The target is a two-component response regulator-like protein from Bdellovibrio: MDGQNDLKHFANLGTKLGLCVKDQDKRVLYQNENSIRTCGDMLGQQCSKTCMTLYKKIEECSAISEGMKLFKATEIEGHKVDALIVNDGDKITTLLYPLDESEEKFQKQEAYFREKGLTKSEIRIMQMVLQGMTNANIAEKLFISKATLKTHLNNIYKKLPESMRPSQVRN

The starting design is a 71-residue minibinder: DEMEEFVDKLISKYIKILKKDPEKVFNLPRMFMEMPMEAVKKFGSSKAVEKVIEKFEERADEIEEIAKKLQ

Predicted complex (target, then binder):
Amino acid sequence: MDGQNDLKHFANLGTKLGLCVKDQDKRVLYQNENSIRTCGDMLGQQCSKTCMTLYKKIEECSAISEGMKLFKATEIEGHKVDALIVNDGDKITTLLYPLDESEEKFQKQEAYFREKGLTKSEIRIMQMVLQGMTNANIAEKLFISKATLKTHLNNIYKKLPESMRPSQVRN
Amino acid sequence: DEMEEFVDKLISKYIKILKKDPEKVFNLPRMFMEMPMEAVKKFGSSKAVEKVIEKFEERADEIEEIAKKLQ
């Protein structure tokens, strides 16, 4: 990675942090835009997504120093991230930093799919596929059946070159 | 208040490190996660995470200027 790509990535760094605040019942009280981009809009909903699976590892801790953990290079909702999760007994706060290979690669993927005519929803699905999520996990995250997801994938692949069809998407 | 003053000092400490050694800008993603952790350890409140993000955004232009010097 050359130094100019690092500088552009660095210049946008302050806008990449995802912040999500939940109450003790895991109901989302606040999300910034980057949290919404990573996890979807969960405002007012009880969260059972990947970061709350990680939270279980610190849920039983009695002190703030033990109720806080940095999970390095982990996966949340199909994104490779560093995740800081803090439980102070009042709020559960999650801070996410995306570690995707580069911001530019992610933006190029989105632009490519948009050029091919994928809808915003279809791009979201393909990004989860390319992050290595199984069809079962994608369908669960989107609150649809696996059969419905398969229909969406078939429509997506009609818009993409044959070379873009991963062999394991059908699972 | 006390949290705000601590966070200001913490961010200034990290900016000072970057000014001395701009090559550390490549470690910046970890620095963003370390600052909230230090603040939470000090005050025992997850509100410290929000304060760090707020103060970082106020100084984002300064950090961007440091990054430009690596050209």
């Amino acid at each position: 990675m050359d130094g100019q790509n690092d500088l552009k990535h660095f210049a946008n760094l302050g806008t990449k942090l995802g912040l999500c605040v939940k109450d003790q019942d895991k109901r989302v009280l606040y999300q910034n835009e980057n949290s919404i981009r990573t996890c979807g809009d969960m405002l007012g909903q009880q969260c059972s997504k990947t970061c709350m699976t990680l939270y279980k590892k610190i849920e039983e801790c009695s002190a703030i120093s033990e109720g806080m953990k940095l999970f390095k290079a982990t996966e949340i909702e199909g994104h490779k991230v560093d995740a800081l999760i803090v439980n102070d007994g009042d709020k559960i706060t999650t801070l996410l930093y995306p570690l995707d290979e580069s911001e530019e690669k992610f933006q190029k993927q989105e632009a490519y799919f948009r050029e091919k005519g994928l809808t915003k929803s279809e791009i979201r699905i393909m990004q989860m596929v390319l992050q290595g999520m199984t069809n079962a996990n994608i369908a669960e995250k989107l609150f649809i059946s696996k059969a419905t997801l398969k229909t969406h994938l078939n429509n997506i692949y009609k818009k993409l070159p044959e070379s873009m069809r991963p062999s394991q998407v059908r699972n | 208040d006390e949290m705000e003053e601590f966070v200001d000092k913490l961010i200034s400490k990290y900016i000072k490190i970057l000014k001395k050694d701009p090559e550390k800008v490549f470690n910046l993603p970890r620095m963003f996660m370390e600052m909230p952790m230090e603040a939470v350890k000090k005050f025992g409140s997850s509100k410290a995470v929000e304060k760090v993000i707020e103060k970082f955004e106020e100084r984002a232009d300064e950090i961007e200027e440091i990054a430009k010097k690596l050209q």

The site combines a helical stretch of the target (Leu7, Phe10, Leu13) with a largely hydrophobic strand surface (Met68, Leu70, Leu84, Val86, Leu95), bordered by Asp88 and Thr93. The binder initially covers it with helices 2 and 3. All structures here are computed models, and the binding outcomes are predictions drawn from them, not measurements. Each variant is built on the incumbent, the best design so far.

## Variant 1: V25L/L28V/G44Y

Carrying V25L/L28V/G44Y, the binder is predicted to bind far worse than the incumbent. Its Leu28, in helix 2, originally rests on target Phe10 and Leu13, while loop residues Val25 and Gly44 graze target Phe10 and Asp88, respectively. The variant has no reliable pose. A shorter side chain at 28 or lost flexibility at 44 could be responsible, but neither is isolated.

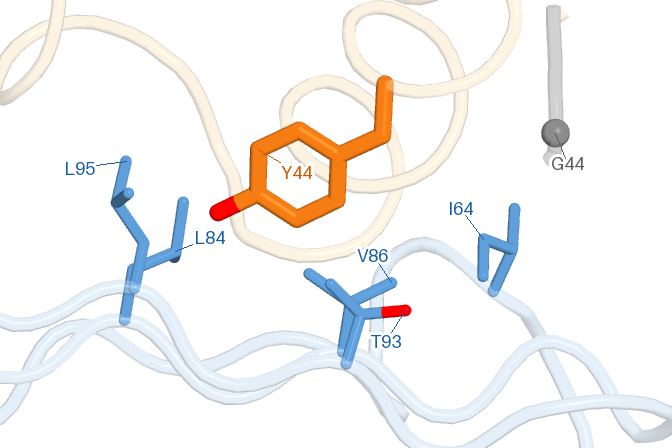
G44Y on the earlier pose near target Leu84, Val86 and Thr93, with the old side chain gray, the new one orange and target residues blue. Dashes in these pictures mark polar contacts in a single prediction; a bond that most other predictions lack is treated as absent in the text.

## Variant 2: I53M

I53M, compared with the incumbent, produces roughly equivalent predicted binding. Either side chain at this helix 3 position lies against target Leu17 and Leu95, suggesting some tolerance for hydrophobic shape. Binder Leu70 loses contact with target Leu7, and Ile53 stays.

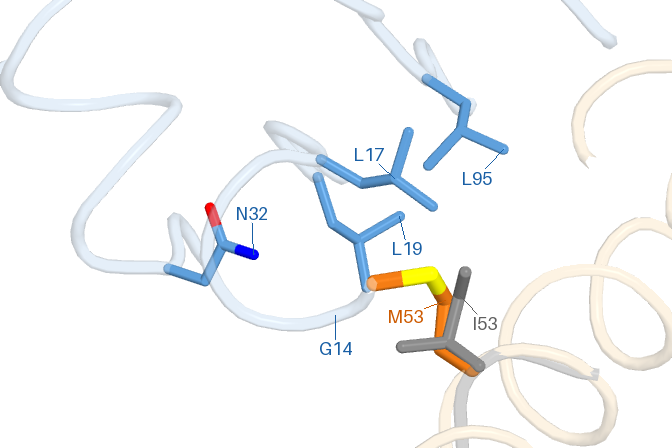
I53M with target Leu17, Leu19 and Leu95.

## Variant 3: P29L/E50Q

P29L/E50Q against the incumbent gives a large predicted advantage to the incumbent. Binder Pro29, in helix 2, contacts target Leu13 and Tyr97, and Glu50, in helix 3, contacts target Leu19 and Val21. The variant cannot be placed confidently. Proline may help shape the start of helix 2, though either mutation could be at fault.

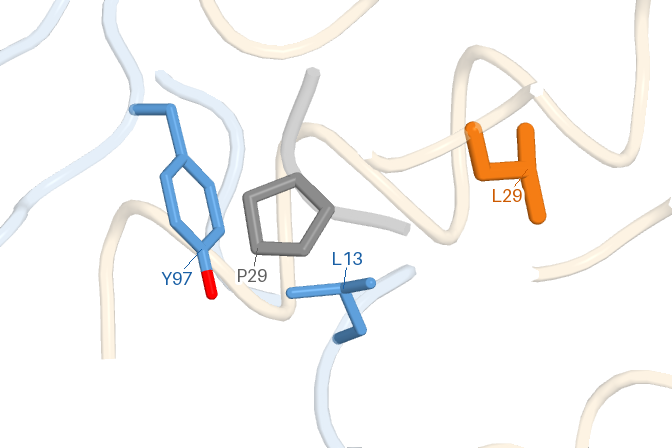
P29L on the earlier pose beside target Leu13 and Tyr97.

## Variant 4: F32T/E50V

With F32T/E50V, the binder is predicted to bind better and becomes the incumbent. In helix 2, Thr32 reaches target Leu13 and Leu17, where phenylalanine meets only Leu13. Val50 only skims target Leu19 and Val21.

The pose shifts: binder Leu18 gains target Leu7 and Phe10, and Val25 gains target Asp6, while binder Pro29 and Phe56 lose target Leu13 and Gly14, respectively. Smaller side chains may let the binder settle differently, but the credit belongs to the pair.

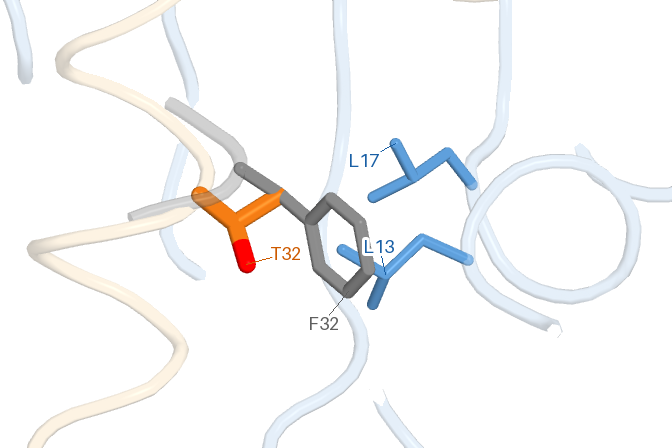
F32T beside target Leu13 and Leu17.

## Variant 5: M37F

M37F produces much looser predicted binding than the incumbent. Methionine at this helix 2 position spans target Met68, Leu70 and Leu84. Phenylalanine keeps the first two but loses Leu84 as the pose shifts. A rigid ring probably cannot follow this surface as a flexible chain does.

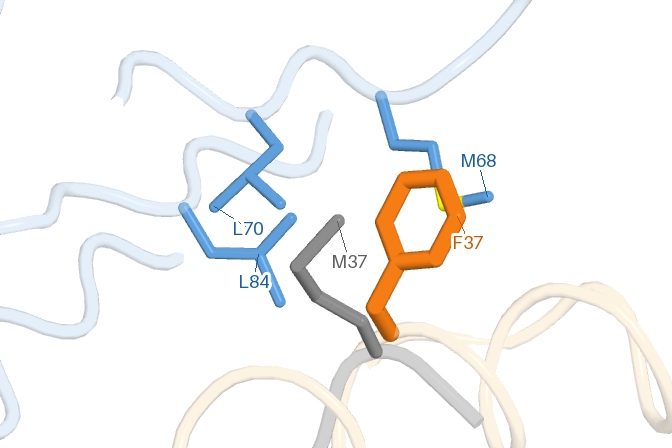
M37F with target Met68, Leu70 and Leu84.

## Variant 6: I66F

I66F against the incumbent is a predicted tie, and is not kept. Ile66 in helix 3 only brushes target Leu7, and phenylalanine finds no lasting partner, so the extra hydrophobic surface appears to go unused.

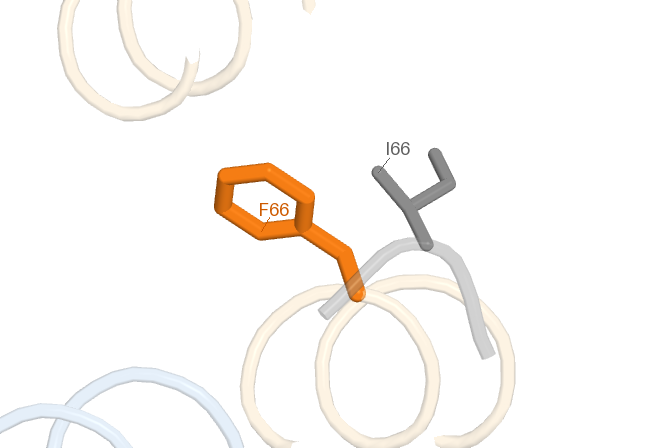
I66F, with no target residue near enough to draw.

## Variant 7: A60G/A67L

Carrying A60G/A67L, the binder is expected to bind like the incumbent, which stays. In helix 3, position 60 remains marginal near target Ala11, while Leu67 gives up alanine's packing against target Leu7 and Lys8. The pose shifts, shedding other contacts with the target's helical stretch but bringing binder Phe56 onto target Gly14, which may partly compensate.

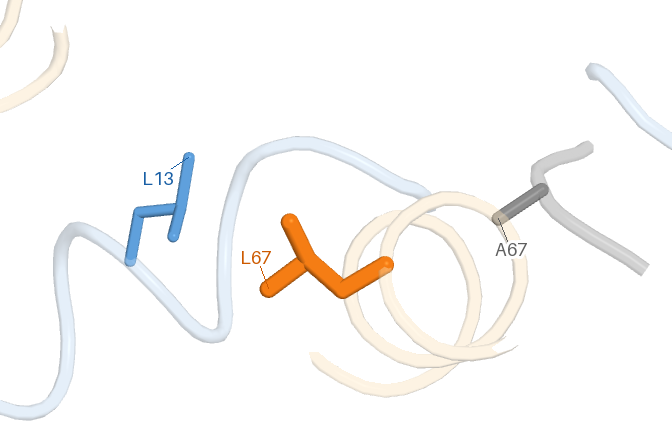
A67L with target Leu13.

## Variant 8: I63V

I63V produces predicted binding about equal to the incumbent's, and is not retained. Removing one carbon from this helix 3 residue ends its steady contact with target Leu7 and Ala11. Those contacts seem dispensable here, although a new one between binder Glu23 and target Met164 might offset the loss.

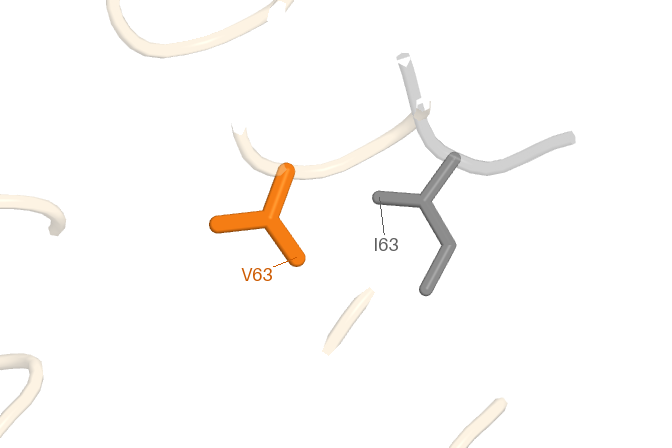
I63V, with no target residue within drawing range.

## Variant 9: L18M/M33I

Between L18M/M33I and the incumbent, the predicted advantage goes to the incumbent. Met18 in helix 1 preserves leucine's contacts with target Leu7 and Phe10. In helix 2, Met33 spans target Leu70, Asp82, Leu84, Leu95 and Tyr97, whereas Ile33 retains only Leu70 and Leu95. That points to position 33, without separating the two mutations.

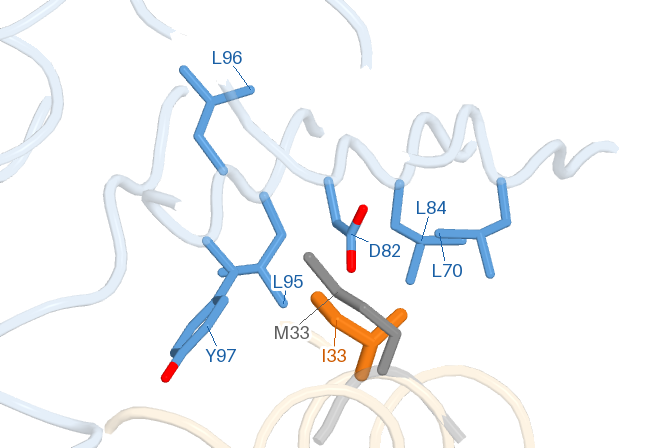
M33I among target Leu70, Asp82, Leu84, Leu95 and Tyr97.

## Variant 10: S45G/I63V

With S45G/I63V, the binder is predicted to bind worse than the incumbent. Val63 keeps target Ala11 but loses Leu7. Loop position 45 stays at the fringe near target Asp88, yet neighbouring Ser46 loses its packing against target Val86 and Asp88 and a hydrogen bond to Asp88. Since I63V alone is neutral, a plausible explanation is that glycine loosens the loop positioning Ser46.

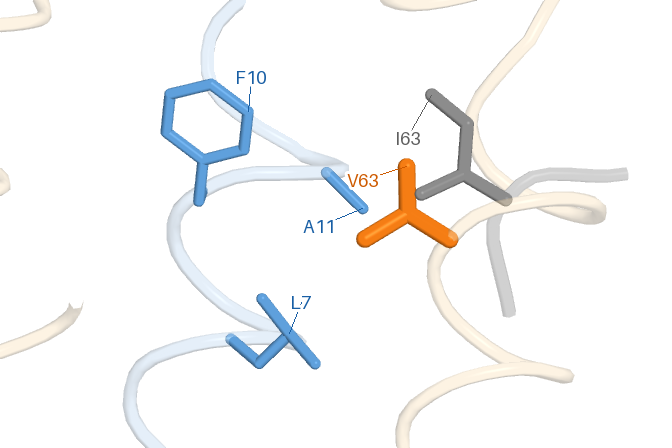
I63V with target Leu7, Phe10 and Ala11.

## Variant 11: P22H/G44I/L70N

P22H/G44I/L70N produces far looser predicted binding than the incumbent. Beforehand, binder loop residues Pro22 and Gly44 lightly touch target Asp6 and Asp88, respectively, and binder Leu70 in helix 3 makes a backbone hydrogen bond to target Gln4. No dependable pose emerges afterward. Replacing proline and glycine may distort the loops, but the cause is unresolved.

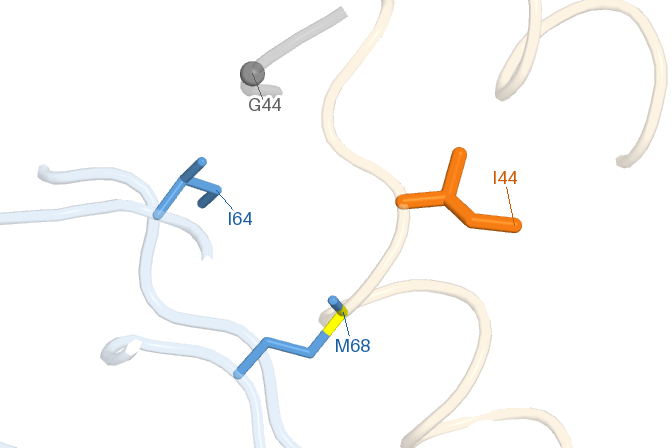
G44I on the earlier pose near target Ile64 and Met68.

## Variant 12: M33I

For M33I alone against the incumbent, the binding prediction favors the incumbent. Isoleucine merely grazes target Leu70, Leu95 and Tyr97 and no longer reaches Asp82 or Leu84. The pose shifts, and binder Pro36 also loses target Leu84. Methionine's long, unbranched chain seems to matter, and its loss could suffice to explain variant 9.

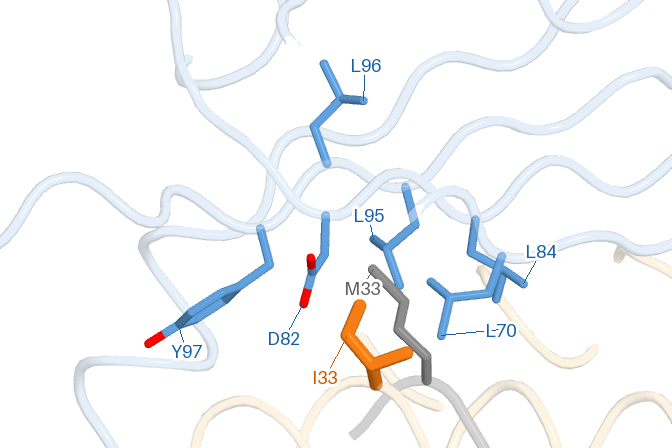
M33I with target Leu70, Asp82, Leu84, Leu95 and Tyr97.

## Variant 13: V25K

Carrying V25K, the binder is predicted to bind far better and becomes the incumbent. Valine in this loop lies against target Asp6, while lysine has no persistent target contact. The gains appear elsewhere: binder Pro22 forms a backbone-to-backbone hydrogen bond with target Gly3, Gln71 hydrogen-bonds to target Gln4, and Ile53 reaches target Leu19, although Leu28 loses target Phe10. Lysine may suit an exposed loop and help it settle. No salt bridge is evident.

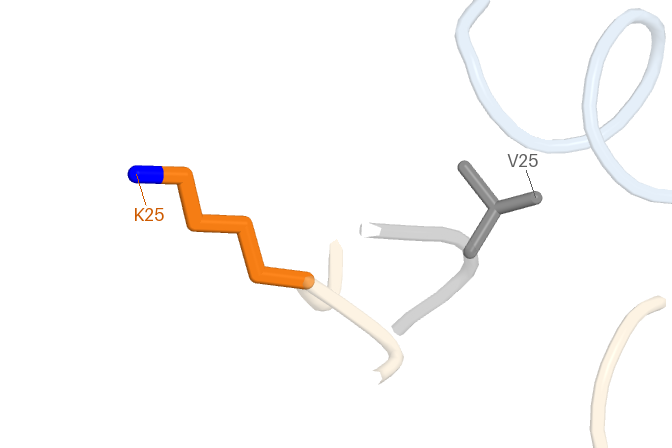
V25K, with no target residue close enough to show.

## Variant 14: E54Q

E54Q produces looser predicted binding than the incumbent and is set aside. Neither side chain at this helix 3 position steadily touches the target. Target Gln4 trades its hydrogen bond with binder Gln71 for a backbone one with binder Leu70, which does not clearly explain the decline.

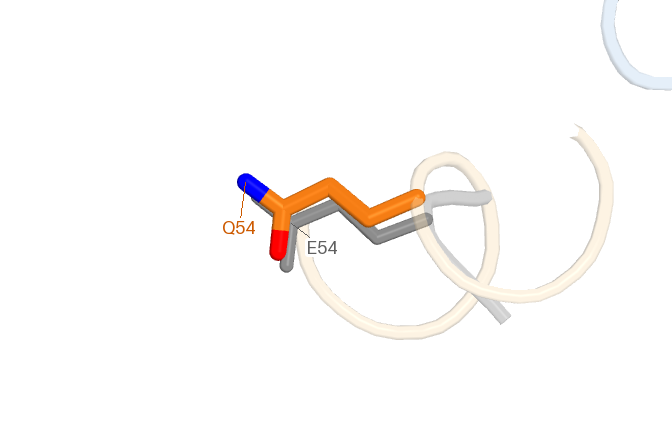
E54Q, with no target residue near enough to appear.

## Variant 15: S46A/E57L

S46A/E57L against the incumbent leaves the incumbent far ahead in predicted binding. In helix 3, Ser46 sits against target Val86 and hydrogen-bonds to Asp88 and Thr93, while Glu57 rests on target Gly14. The variant yields no trustworthy pose. Losing the serine hydroxyl plausibly removes a polar anchor, though E57L may contribute.

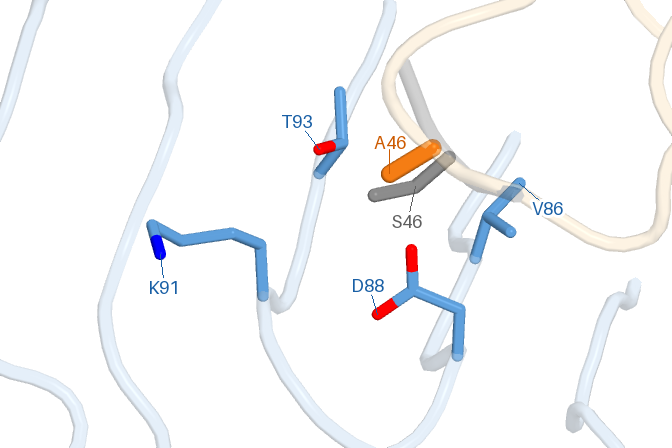
S46A on the earlier pose among target Val86, Asp88, Lys91 and Thr93.

## Variant 16: E23S/F26Y/E54Q

With E23S/F26Y/E54Q, the binder is predicted to bind better, and all three mutations are kept. Loop position 23 and helix position 54 lack steady target contacts before and after, and loop residue Tyr26 skims target Asp6 as phenylalanine does. Binder Ala67 gains a backbone hydrogen bond to target Gln4. Because E54Q alone is unfavorable, the benefit presumably depends on one or both loop mutations.

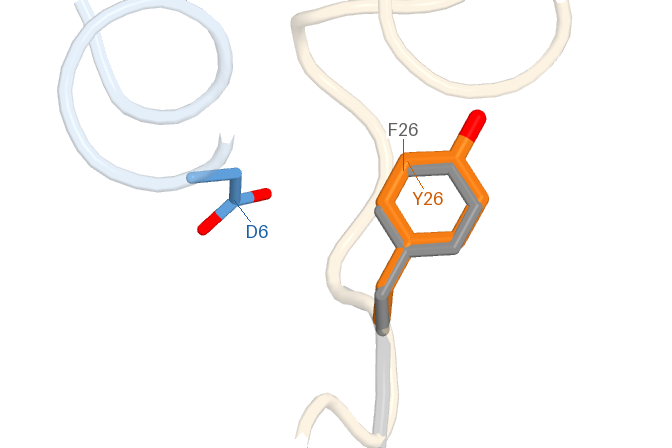
F26Y beside target Asp6.

## What this target wants

The best design overall is variant 16, which carries E23S/V25K/F26Y/F32T/E50V/E54Q and is predicted to bind far better than the start: DEMEEFVDKLISKYIKILKKDPSKKYNLPRMTMEMPMEAVKKFGSSKAVVKVIQKFEERADEIEEIAKKLQ

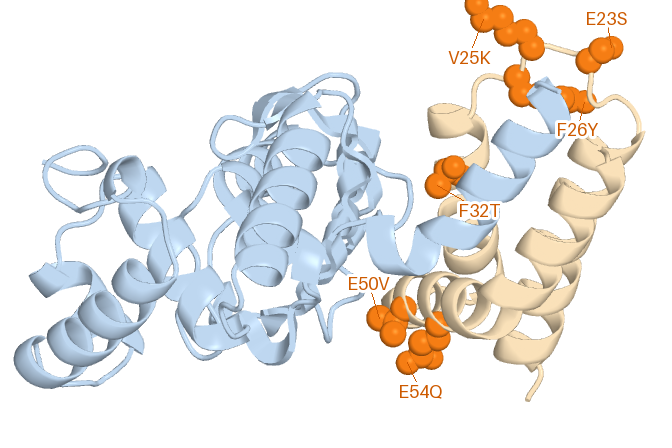
The final complex, with the target pale blue, the binder pale orange and side chains changed from the start as orange spheres.

The predictions favor flexible hydrophobic side chains on the target's strands. Binder Met33 and Met37 both reach target Leu70 and Leu84, supported across that surface by binder Pro36, Val40, Val49 and Ile53, where methionine also serves. At its edge, binder Ser46 supplies a small hydrogen-bonding side chain for target Asp88 and Thr93.

Along the target's helical stretch, binder Tyr14, Leu18, Met35 and Phe56 provide nonpolar cover for Phe10, while backbone hydrogen bonds hold target Gly3 and Gln4. The models also prefer the smaller Thr32 and Val50 as a pair, and lysine over valine at binder position 25, so residues without direct contact deserve attention.

The predictions argue against branched isoleucine at 33, phenylalanine at 37 and E54Q on its own, and show no gain from added bulk at 66 or, alongside A60G, at 67. Binder Pro22, Leu28, Pro29, Gly44, Ser45 and Ser46 are best preserved, though that evidence comes only from combined mutations.